# A minibinder against an Edwardsiella ferredoxin-type protein

The surface that this binder covered on its target, a 4Fe-4S ferredoxin-type domain-containing protein from Edwardsiella, was made largely of loops and short helical stretches, offering exposed backbone, aromatic rings and scattered charges. The binder was a helical miniprotein of 65 residues.

Target sequence: MRDRRDERYYRAWMTHRHVSRRGLLRGLLGGGRQAQRQAALISECRAAGRPPYALAEAAFLACCDGCGECVDACPYGLIALHEGHAWLDIAFCACDTQRCRACVDACPTGALQPWLPADTAWRPQVGPHCLGRYAACRLCQRACPQQALRFDDAGQPQLEESACDGCGQCKIACHDGHLQLVAAVARGRG

Starting binder: QKEILKYILSEVKRYKEQKKRLEKKAKKGIDEEETRENIKQAKITLLRAFKHLGPYFELVLKLIN

Co-folded model of the target and the binder:
């Protein structure tokens, strides 16, 4: 049985800007190979803030021409243009990653790809005042369509990172605003 | 204190931009009822972030009028 402190620590590491450098590269220390692997991870990473079917960031930037077809297509108004490229903002409404294909179906350049699994690259981070321990609140768990949230013995939600696609339903379900979305470590799916 | 005000203005701006995109869809007659529900949901989500911060909650209410 794994120590739940280690999972919480690992999750915190993966969601903070300092962890992606140190944690991902620790086992790969070795001059040129480390630099080569770091460059590969960066070039293959999907950035948070792109529509859910986006290519990895370098390829996305090469393909997206800022045409705005996905902006007009999104039924929830989640996509805008930032610096000439599509940007996804799910702070206030969730993305229907399980059923909706409006953005990818509208994209003319292939910056969004229908064969990729939907993933916004956002992940939930729960604040220190979550009511899970003292009020038995489970709203975020019940709202998650991927069943990616579990509650530990201390009543704190724990994310199964590989199951989450970043839809944001958990944030919408949290009545007291204790849940924020943060950039995930890049997940190479493709 | 300056950081919380900066955060509030950023969040309100993002909400207003999303609301404008949704209003544009409603003006074209696309799913008007669903679009109104999405605007309502966005407003609720914004306000929930500030519900325990009294004076900032009232400020957010003023800014989104």
């Amino acid at each position: 049985m794994r120590d739940r402190r280690d999972e919480r620590y690992y999750r915190a590491w993966m969601t903070h800007r300092h962890v992606s450098r140190r944690g991902l590269l620790r086992g790969l220390l070795g001059g040129g190979r480390q630099a080569q692997r770091q460059a590969a991870l960066i070039s293959e990473c999907r950035a948070a803030g792109r529509p859910p079917y986006a290519l990895a960031e370098a390829a996305f930037l090469a393909c997206c021409d800022g045409c705005g077809e996905c902006v007009d297509a999104c039924p929830y108004g989640l996509i805008a243009l930032h610096e000439g490229h599509a940007w996804l903002d799910i702070a206030f409404c969730a993305c229907d990653t399980q059923r909706c294909r409006a953005c990818v179906d509208a994209c003319p350049t292939g910056a969004l790809q229908p064969w990729l699994p939907a993933d916004t690259a956002w992940r939930p981070q729960v604040g220190p005042h979550c009511l899970g321990r003292y009020a038995a609140c489970r709203l975020c768990q019940r709202a998650c369509p991927q069943q990616a949230l579990r509650f530990d013995d201390a009543g704190q939600p724990q994310l199964e990172e590989s199951a989450c696609d970043g839809c944001g339903q958990c944030k919408i379900a949290c009545h007291d605003g204790h849940l924020q979305l943060v950039a995930a470590v890049a997940r190479g799916r493709g | 204190q300056k950081e919380i005000l900066k955060y509030i203005l950023s969040e309100v701006k993002r909400y207003k931009e999303q609301k404008k995109r949704l209003e544009k869809k409603a003006k074209k007659g696309i799913d008007e009822e669903e679009t109104r529900e999405n605007i309502k949901q966005a407003k609720i989500t914004l306000l929930r972030a500030f519900k325990h911060l009294g004076p900032y909650f009232e400020l957010v209410l003023k800014l989104i009028n």

All structures and binding outcomes here were predicted by computation, and none was measured.

In the starting model, the binder's Glu11, Arg14, Tyr15, Thr45 and Leu46 surrounded target Phe92. The binder's first helix ran on past the target loop around Tyr76, while its second helix and the loop after it met target Ile172, His175 and Asp176. Each variant was made from, and compared with, the best design so far.

## Around target Phe92

The first variant, p.Arg14Gln + p.Leu22Ala, was predicted to be a large step back from the starting design. In the first helix, Arg14 had formed a salt bridge with target Asp89 and leaned on Phe92, while Leu22 had covered target Tyr76 and Gly77. The variant could not be placed reliably on the target. Losing either the charge or the hydrophobic cover could have been responsible.

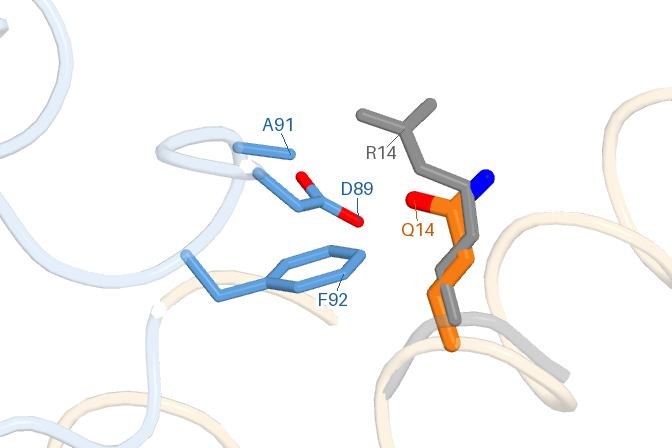
The p.Arg14Gln swap, laid onto the earlier pose near target Asp89, Ala91 and Phe92, with the old side chain gray, the new one orange and target residues blue. These views use one predicted model apiece and draw its polar contacts as dashes; the text counts only contacts that most of the models share.

The p.Ala42Val variant looked like a far worse binder in the prediction. Ala42, in the second helix, had only grazed target Phe92 and Cys93, yet with valine no convincing complex emerged. I suspect there was too little room for a branched side chain.

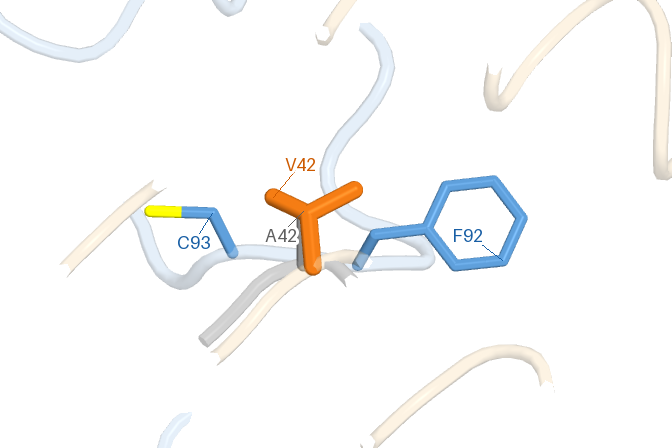
The p.Ala42Val swap beside target Phe92 and Cys93.

Predicted binding with p.Glu11Met + p.Arg14His worsened sharply. Both original side chains had rested against target Phe92, and histidine, shorter and mostly neutral, would be a poor substitute in the bridge to Asp89. With no dependable pose and two swaps at once, that remained an inference.

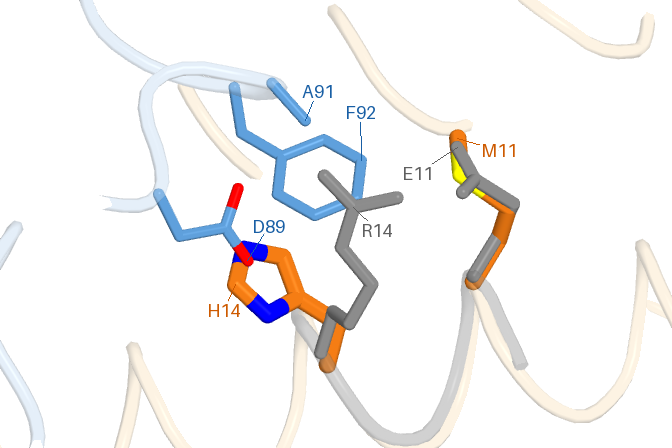
The p.Glu11Met + p.Arg14His swaps, laid onto the earlier pose near target Asp89, Ala91 and Phe92.

Modelled with the target, p.Arg14Tyr + p.Asn38His seemed a much weaker binder. Tyrosine removed the charge facing target Asp89, while histidine put a ring where the second helix had brushed target Pro75, Tyr76 and Cys93. The binder's placement became uncertain, and either swap might have contributed.

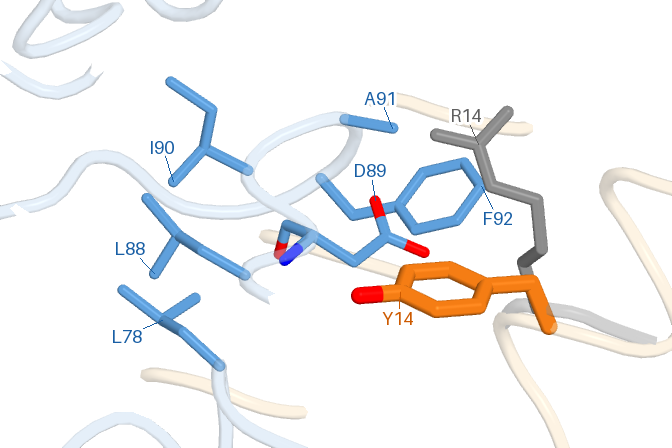
The p.Arg14Tyr swap, laid onto the earlier pose near target Leu78, Asp89 and Phe92.

## The backbone of the target's Tyr76 loop

On the prediction, p.Arg21Phe would make binding far weaker. The binder's Arg21 had lain against target Gly77 and Ile79 and hydrogen-bonded to the backbone of both. A phenyl ring cannot donate such bonds, which probably explains why no firm pose was found.

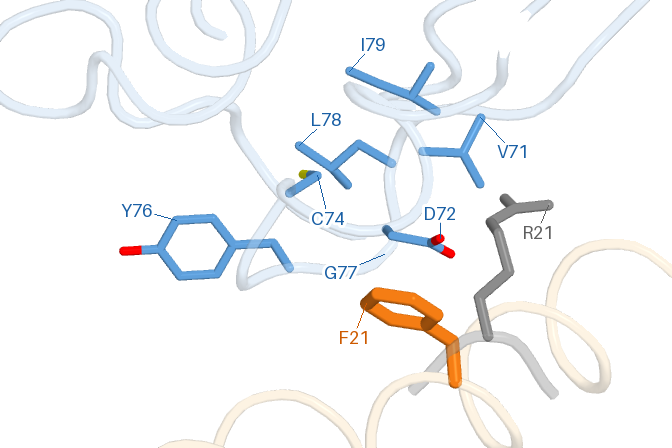
The p.Arg21Phe swap near target Tyr76, Gly77 and Ile79.

The p.Gln18Arg swap was computed as a severe regression. Gln18, a turn earlier in the same helix, had hydrogen-bonded to the backbone of target Tyr76. Arginine is also a donor, but it gave no trustworthy complex, suggesting that its length or charge did not suit the site.

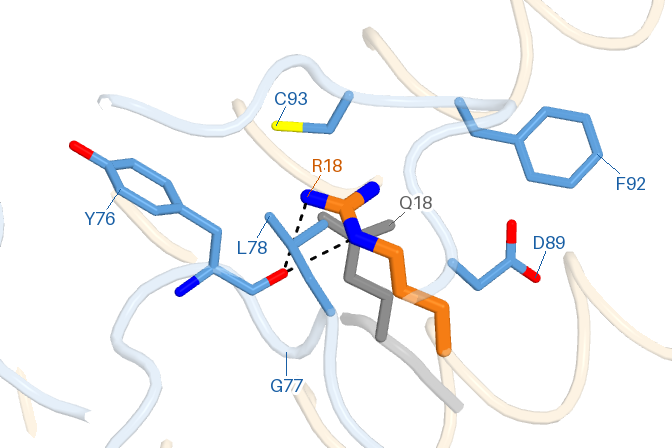
The p.Gln18Arg swap near target Tyr76, Gly77 and Cys93.

## The target's N-terminal helix

The p.Gln1Ser variant looked like a better binder in the model and was carried forward. At the binder's tip, glutamine had made no lasting contact, and serine only just reached target Glu7 and Arg11. Such faint contacts did not explain the gain.

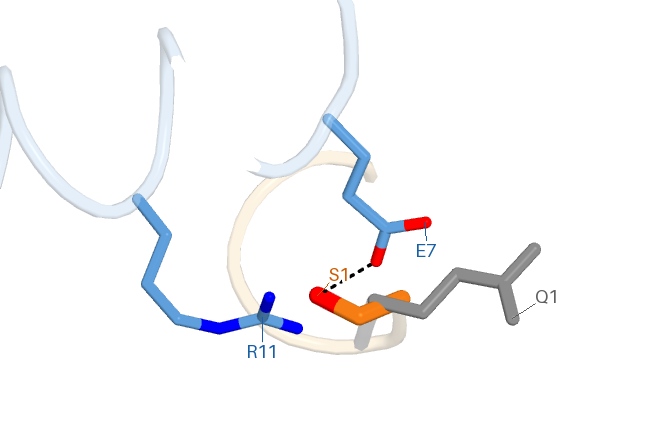
The p.Gln1Ser swap near target Glu7 and Arg11, with the old binder laid onto the new pose.

Computed binding with p.Glu3Asp worsened. Glu3, early in the first helix, had skimmed target Met14, and the shorter aspartate lost that touch. Farther away, binder Gln18 gained packing against target Cys93 as Gln41 lost it, and binder Arg21 and Thr45 lost hydrogen bonds to the backbone of target Ile79 and Phe92, respectively. Those distant losses may have mattered more than the local one.

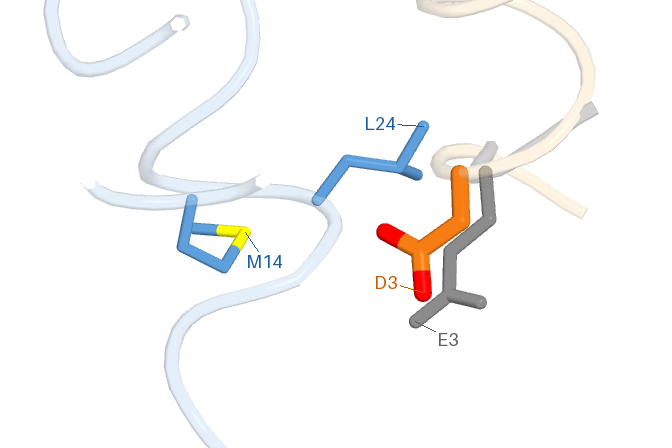
The p.Glu3Asp swap with target Met14 and Leu24.

In the modelled complex, p.Ala49Glu seemed a stronger binder, and it was kept. Ala49, late in the second helix, had made a backbone hydrogen bond to target Tyr10. Glutamate instead lay against target Arg17 and formed a salt bridge with it, while binder Tyr7 settled onto the target's Trp13, Arg17 and Arg21. The benefit plausibly came from this broader engagement of the target, with the charge pair only one part of it.

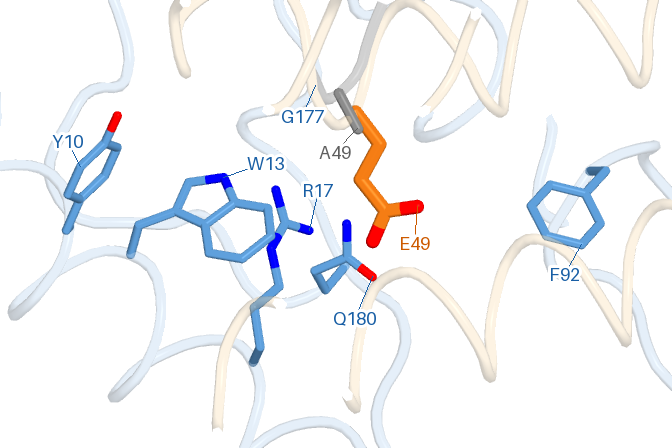
The p.Ala49Glu swap near target Tyr10, Trp13, Arg17 and Gln180.

## Polar contacts at target Asp176, Arg17 and Tyr76

By the prediction, p.His52Lys would weaken binding greatly. His52, in the loop after the second helix, had both nestled against target Asp176 and hydrogen-bonded to it. Lysine might seem a natural partner for aspartate, but it left the pose unresolved. The shape and bonding geometry of the imidazole probably counted for more than charge.

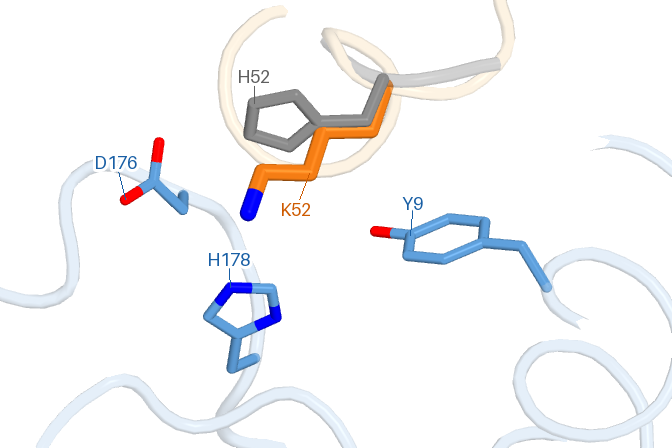
The p.His52Lys swap, laid onto the earlier pose near target Tyr9, Asp176 and His178.

The p.Glu49Arg swap was a large predicted regression from the best design so far. It replaced the partner of target Arg17 with a like charge, and no reliable complex remained. Repulsion was the simplest reading, since the uncharged alanine had been tolerated here.

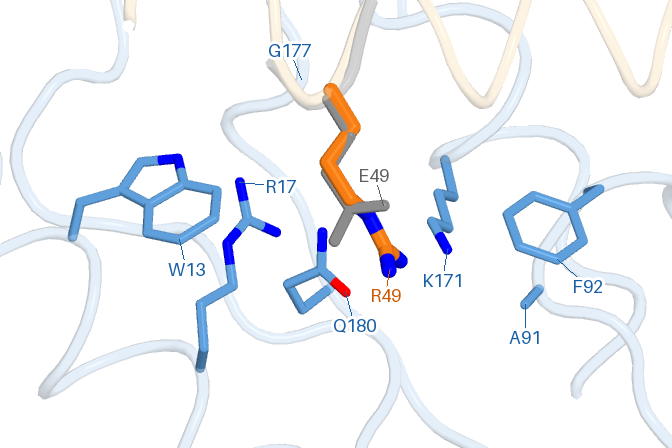
The p.Glu49Arg swap, laid onto the earlier pose near target Trp13, Arg17 and Lys171.

The p.Gln18Lys variant looked like a much poorer binder when modelled. Again the glutamine bonded to the backbone of target Tyr76 was removed, and again the binder found no settled position. The arginine and lysine results together suggested a preference for a shorter, neutral donor.

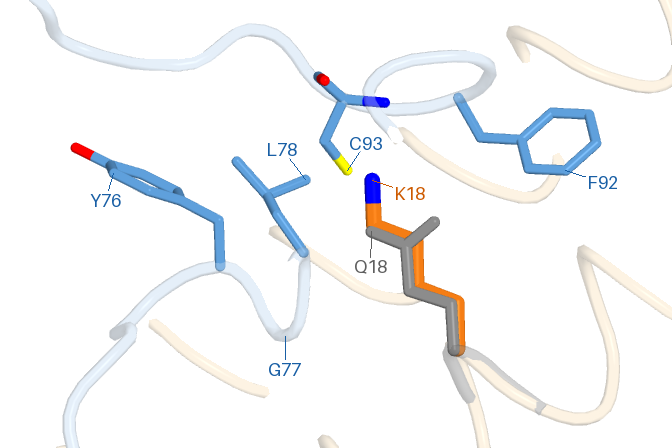
The p.Gln18Lys swap, laid onto the earlier pose near target Tyr76, Gly77 and Phe92.

## The edges of the interface

Predicted binding with p.Glu34Leu improved, and this became the best design so far. Glu34, in the second helix, had no consistent partner, whereas leucine lightly touched target Pro75. A nonpolar side chain should suit a proline ring, though so light a contact was only a partial explanation. The gain came even though binder Glu49 lost its salt bridge to target Arg17.

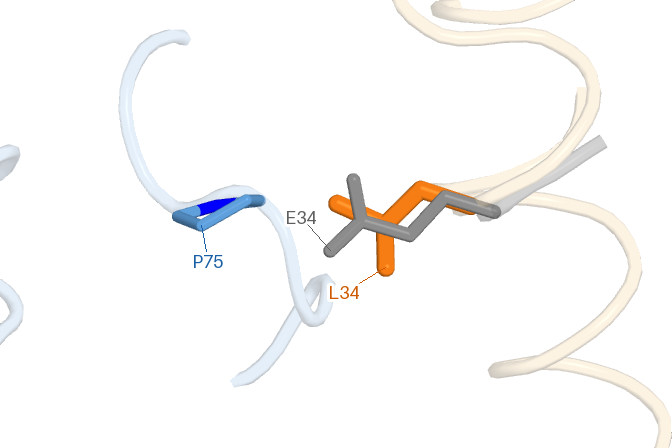
The p.Glu34Leu swap beside target Pro75.

Modelled against the target, p.Lys6Glu seemed about the same as a binder and was not retained. Neither residue at this first-helix position held a contact with the target. The pose shifted, with binder Arg48 gaining a hydrogen bond to the backbone of target His175, while binder Ile4 came away from target Tyr10 and Met14, and binder Tyr7 from Trp13.

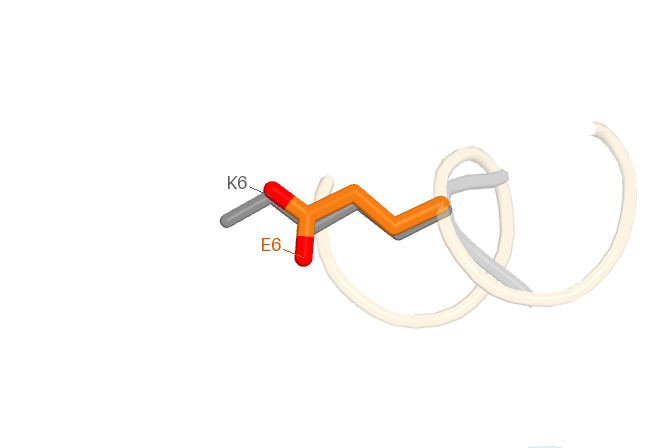
The p.Lys6Glu swap, with the old binder laid onto the new pose and no target residue close enough to draw.

On the prediction, p.Glu49Trp + p.Leu53Phe would leave binding essentially unchanged, so the pair was set aside. Where Glu49 had by now made only glancing contacts, tryptophan lay against target Tyr9, Tyr10, Trp13, Gly177 and Gln180 and made a backbone hydrogen bond to Tyr10. That bond and the three aromatic partners had belonged to binder Leu53, in the following loop, whose replacement instead met target Asp6, Glu7 and Tyr10. The start of the binder also gained contacts with target Glu7 and Arg11 but lost others with Trp13, Met14 and Arg17. Gains and losses apparently cancelled.

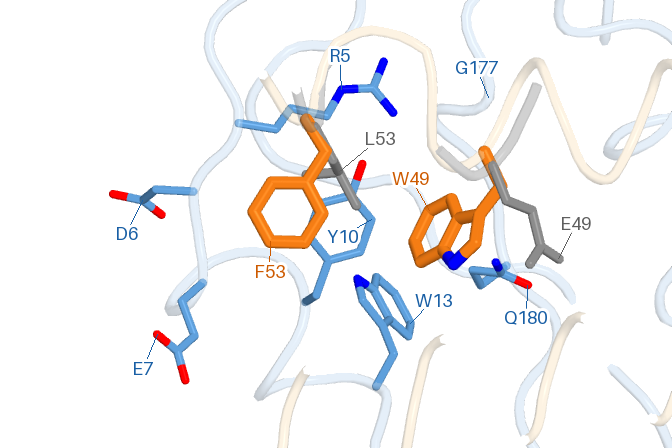
The p.Glu49Trp + p.Leu53Phe swaps near target Asp6, Glu7, Tyr10, Trp13 and Gln180.

## Between target Pro75 and Phe92

The p.Glu11Gln + p.Asn38Ala variant was a predicted improvement, and both swaps were carried forward. Gln11 stayed against target Phe92, as glutamate had. Asn38 had by then been hydrogen-bonding to the backbone of target Pro75 and resting on Tyr76, whereas alanine merely brushed Tyr76 and Cys93. Meanwhile binder Leu34 closed onto target Pro75 and Tyr76, and Glu49 returned to target Arg17. The smaller residue may have let the helix settle, or removing a charge beside Phe92 may have helped; neither swap was tested alone.

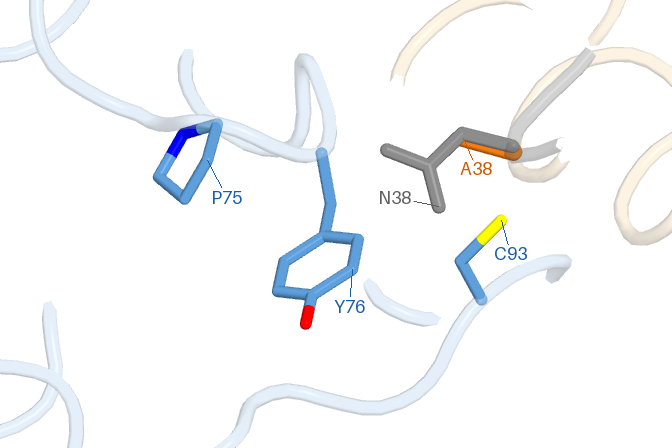
The p.Asn38Ala swap beside target Pro75, Tyr76 and Cys93.

The p.Arg14Phe variant looked like a worse binder in the model and was dropped. Phenylalanine kept contact with target Phe92 and reached the target's Arg21, but gave up the salt bridge to Asp89. Elsewhere, new contacts, including a bridge from binder Glu3 to target Arg11, came with lost packing against target Trp13 and Arg17. This lone swap at position 14 suggested that packing could not replace arginine's charge.

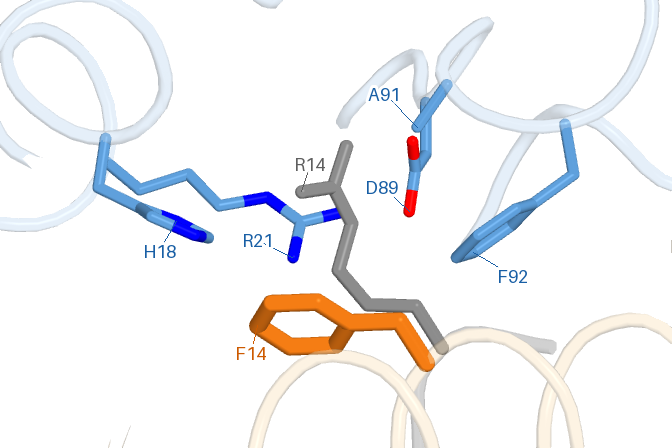
The p.Arg14Phe swap near target Arg21, Asp89 and Phe92.

## The interface as a whole

The best design overall was p.Gln1Ser + p.Glu11Gln + p.Glu34Leu + p.Asn38Ala + p.Ala49Glu. It had a confidently modelled interface and was predicted to bind far better than the start.

Final binder: SKEILKYILSQVKRYKEQKKRLEKKAKKGIDEELTREAIKQAKITLLREFKHLGPYFELVLKLIN

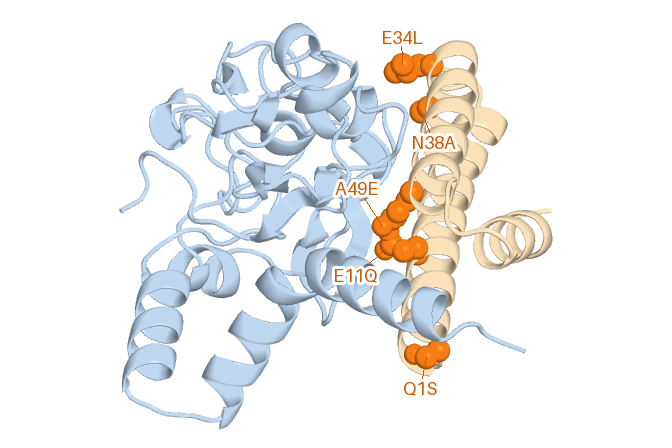
The final complex, with the target pale blue, the binder pale orange and side chains that differ from the start as orange spheres.

The predictions favored a binder that enclosed target Phe92 with Gln11, Arg14, Tyr15, Thr45 and Leu46, keeping Arg14 for its bridge to target Asp89 and a small residue at position 42. They also favored particular hydrogen-bonding side chains: the binder's Gln18 and Arg21 for the backbone of the target's Tyr76 loop, and His52 for target Asp176.

Around that core, the models preferred a nonpolar leucine at binder position 34, alanine at 38 together with glutamine at 11, and, for unclear reasons, serine at 1. Binder Ile4, Tyr7, Glu49, Phe50, Leu53 and Tyr56 covered the target's N-terminal helix, although tryptophan at 49 did about as well when paired with phenylalanine at 53. The predictions argued against replacing Arg14, shortening Glu3, or introducing valine at 42, phenylalanine at 21, or a long positive side chain at 18, 49 or 52.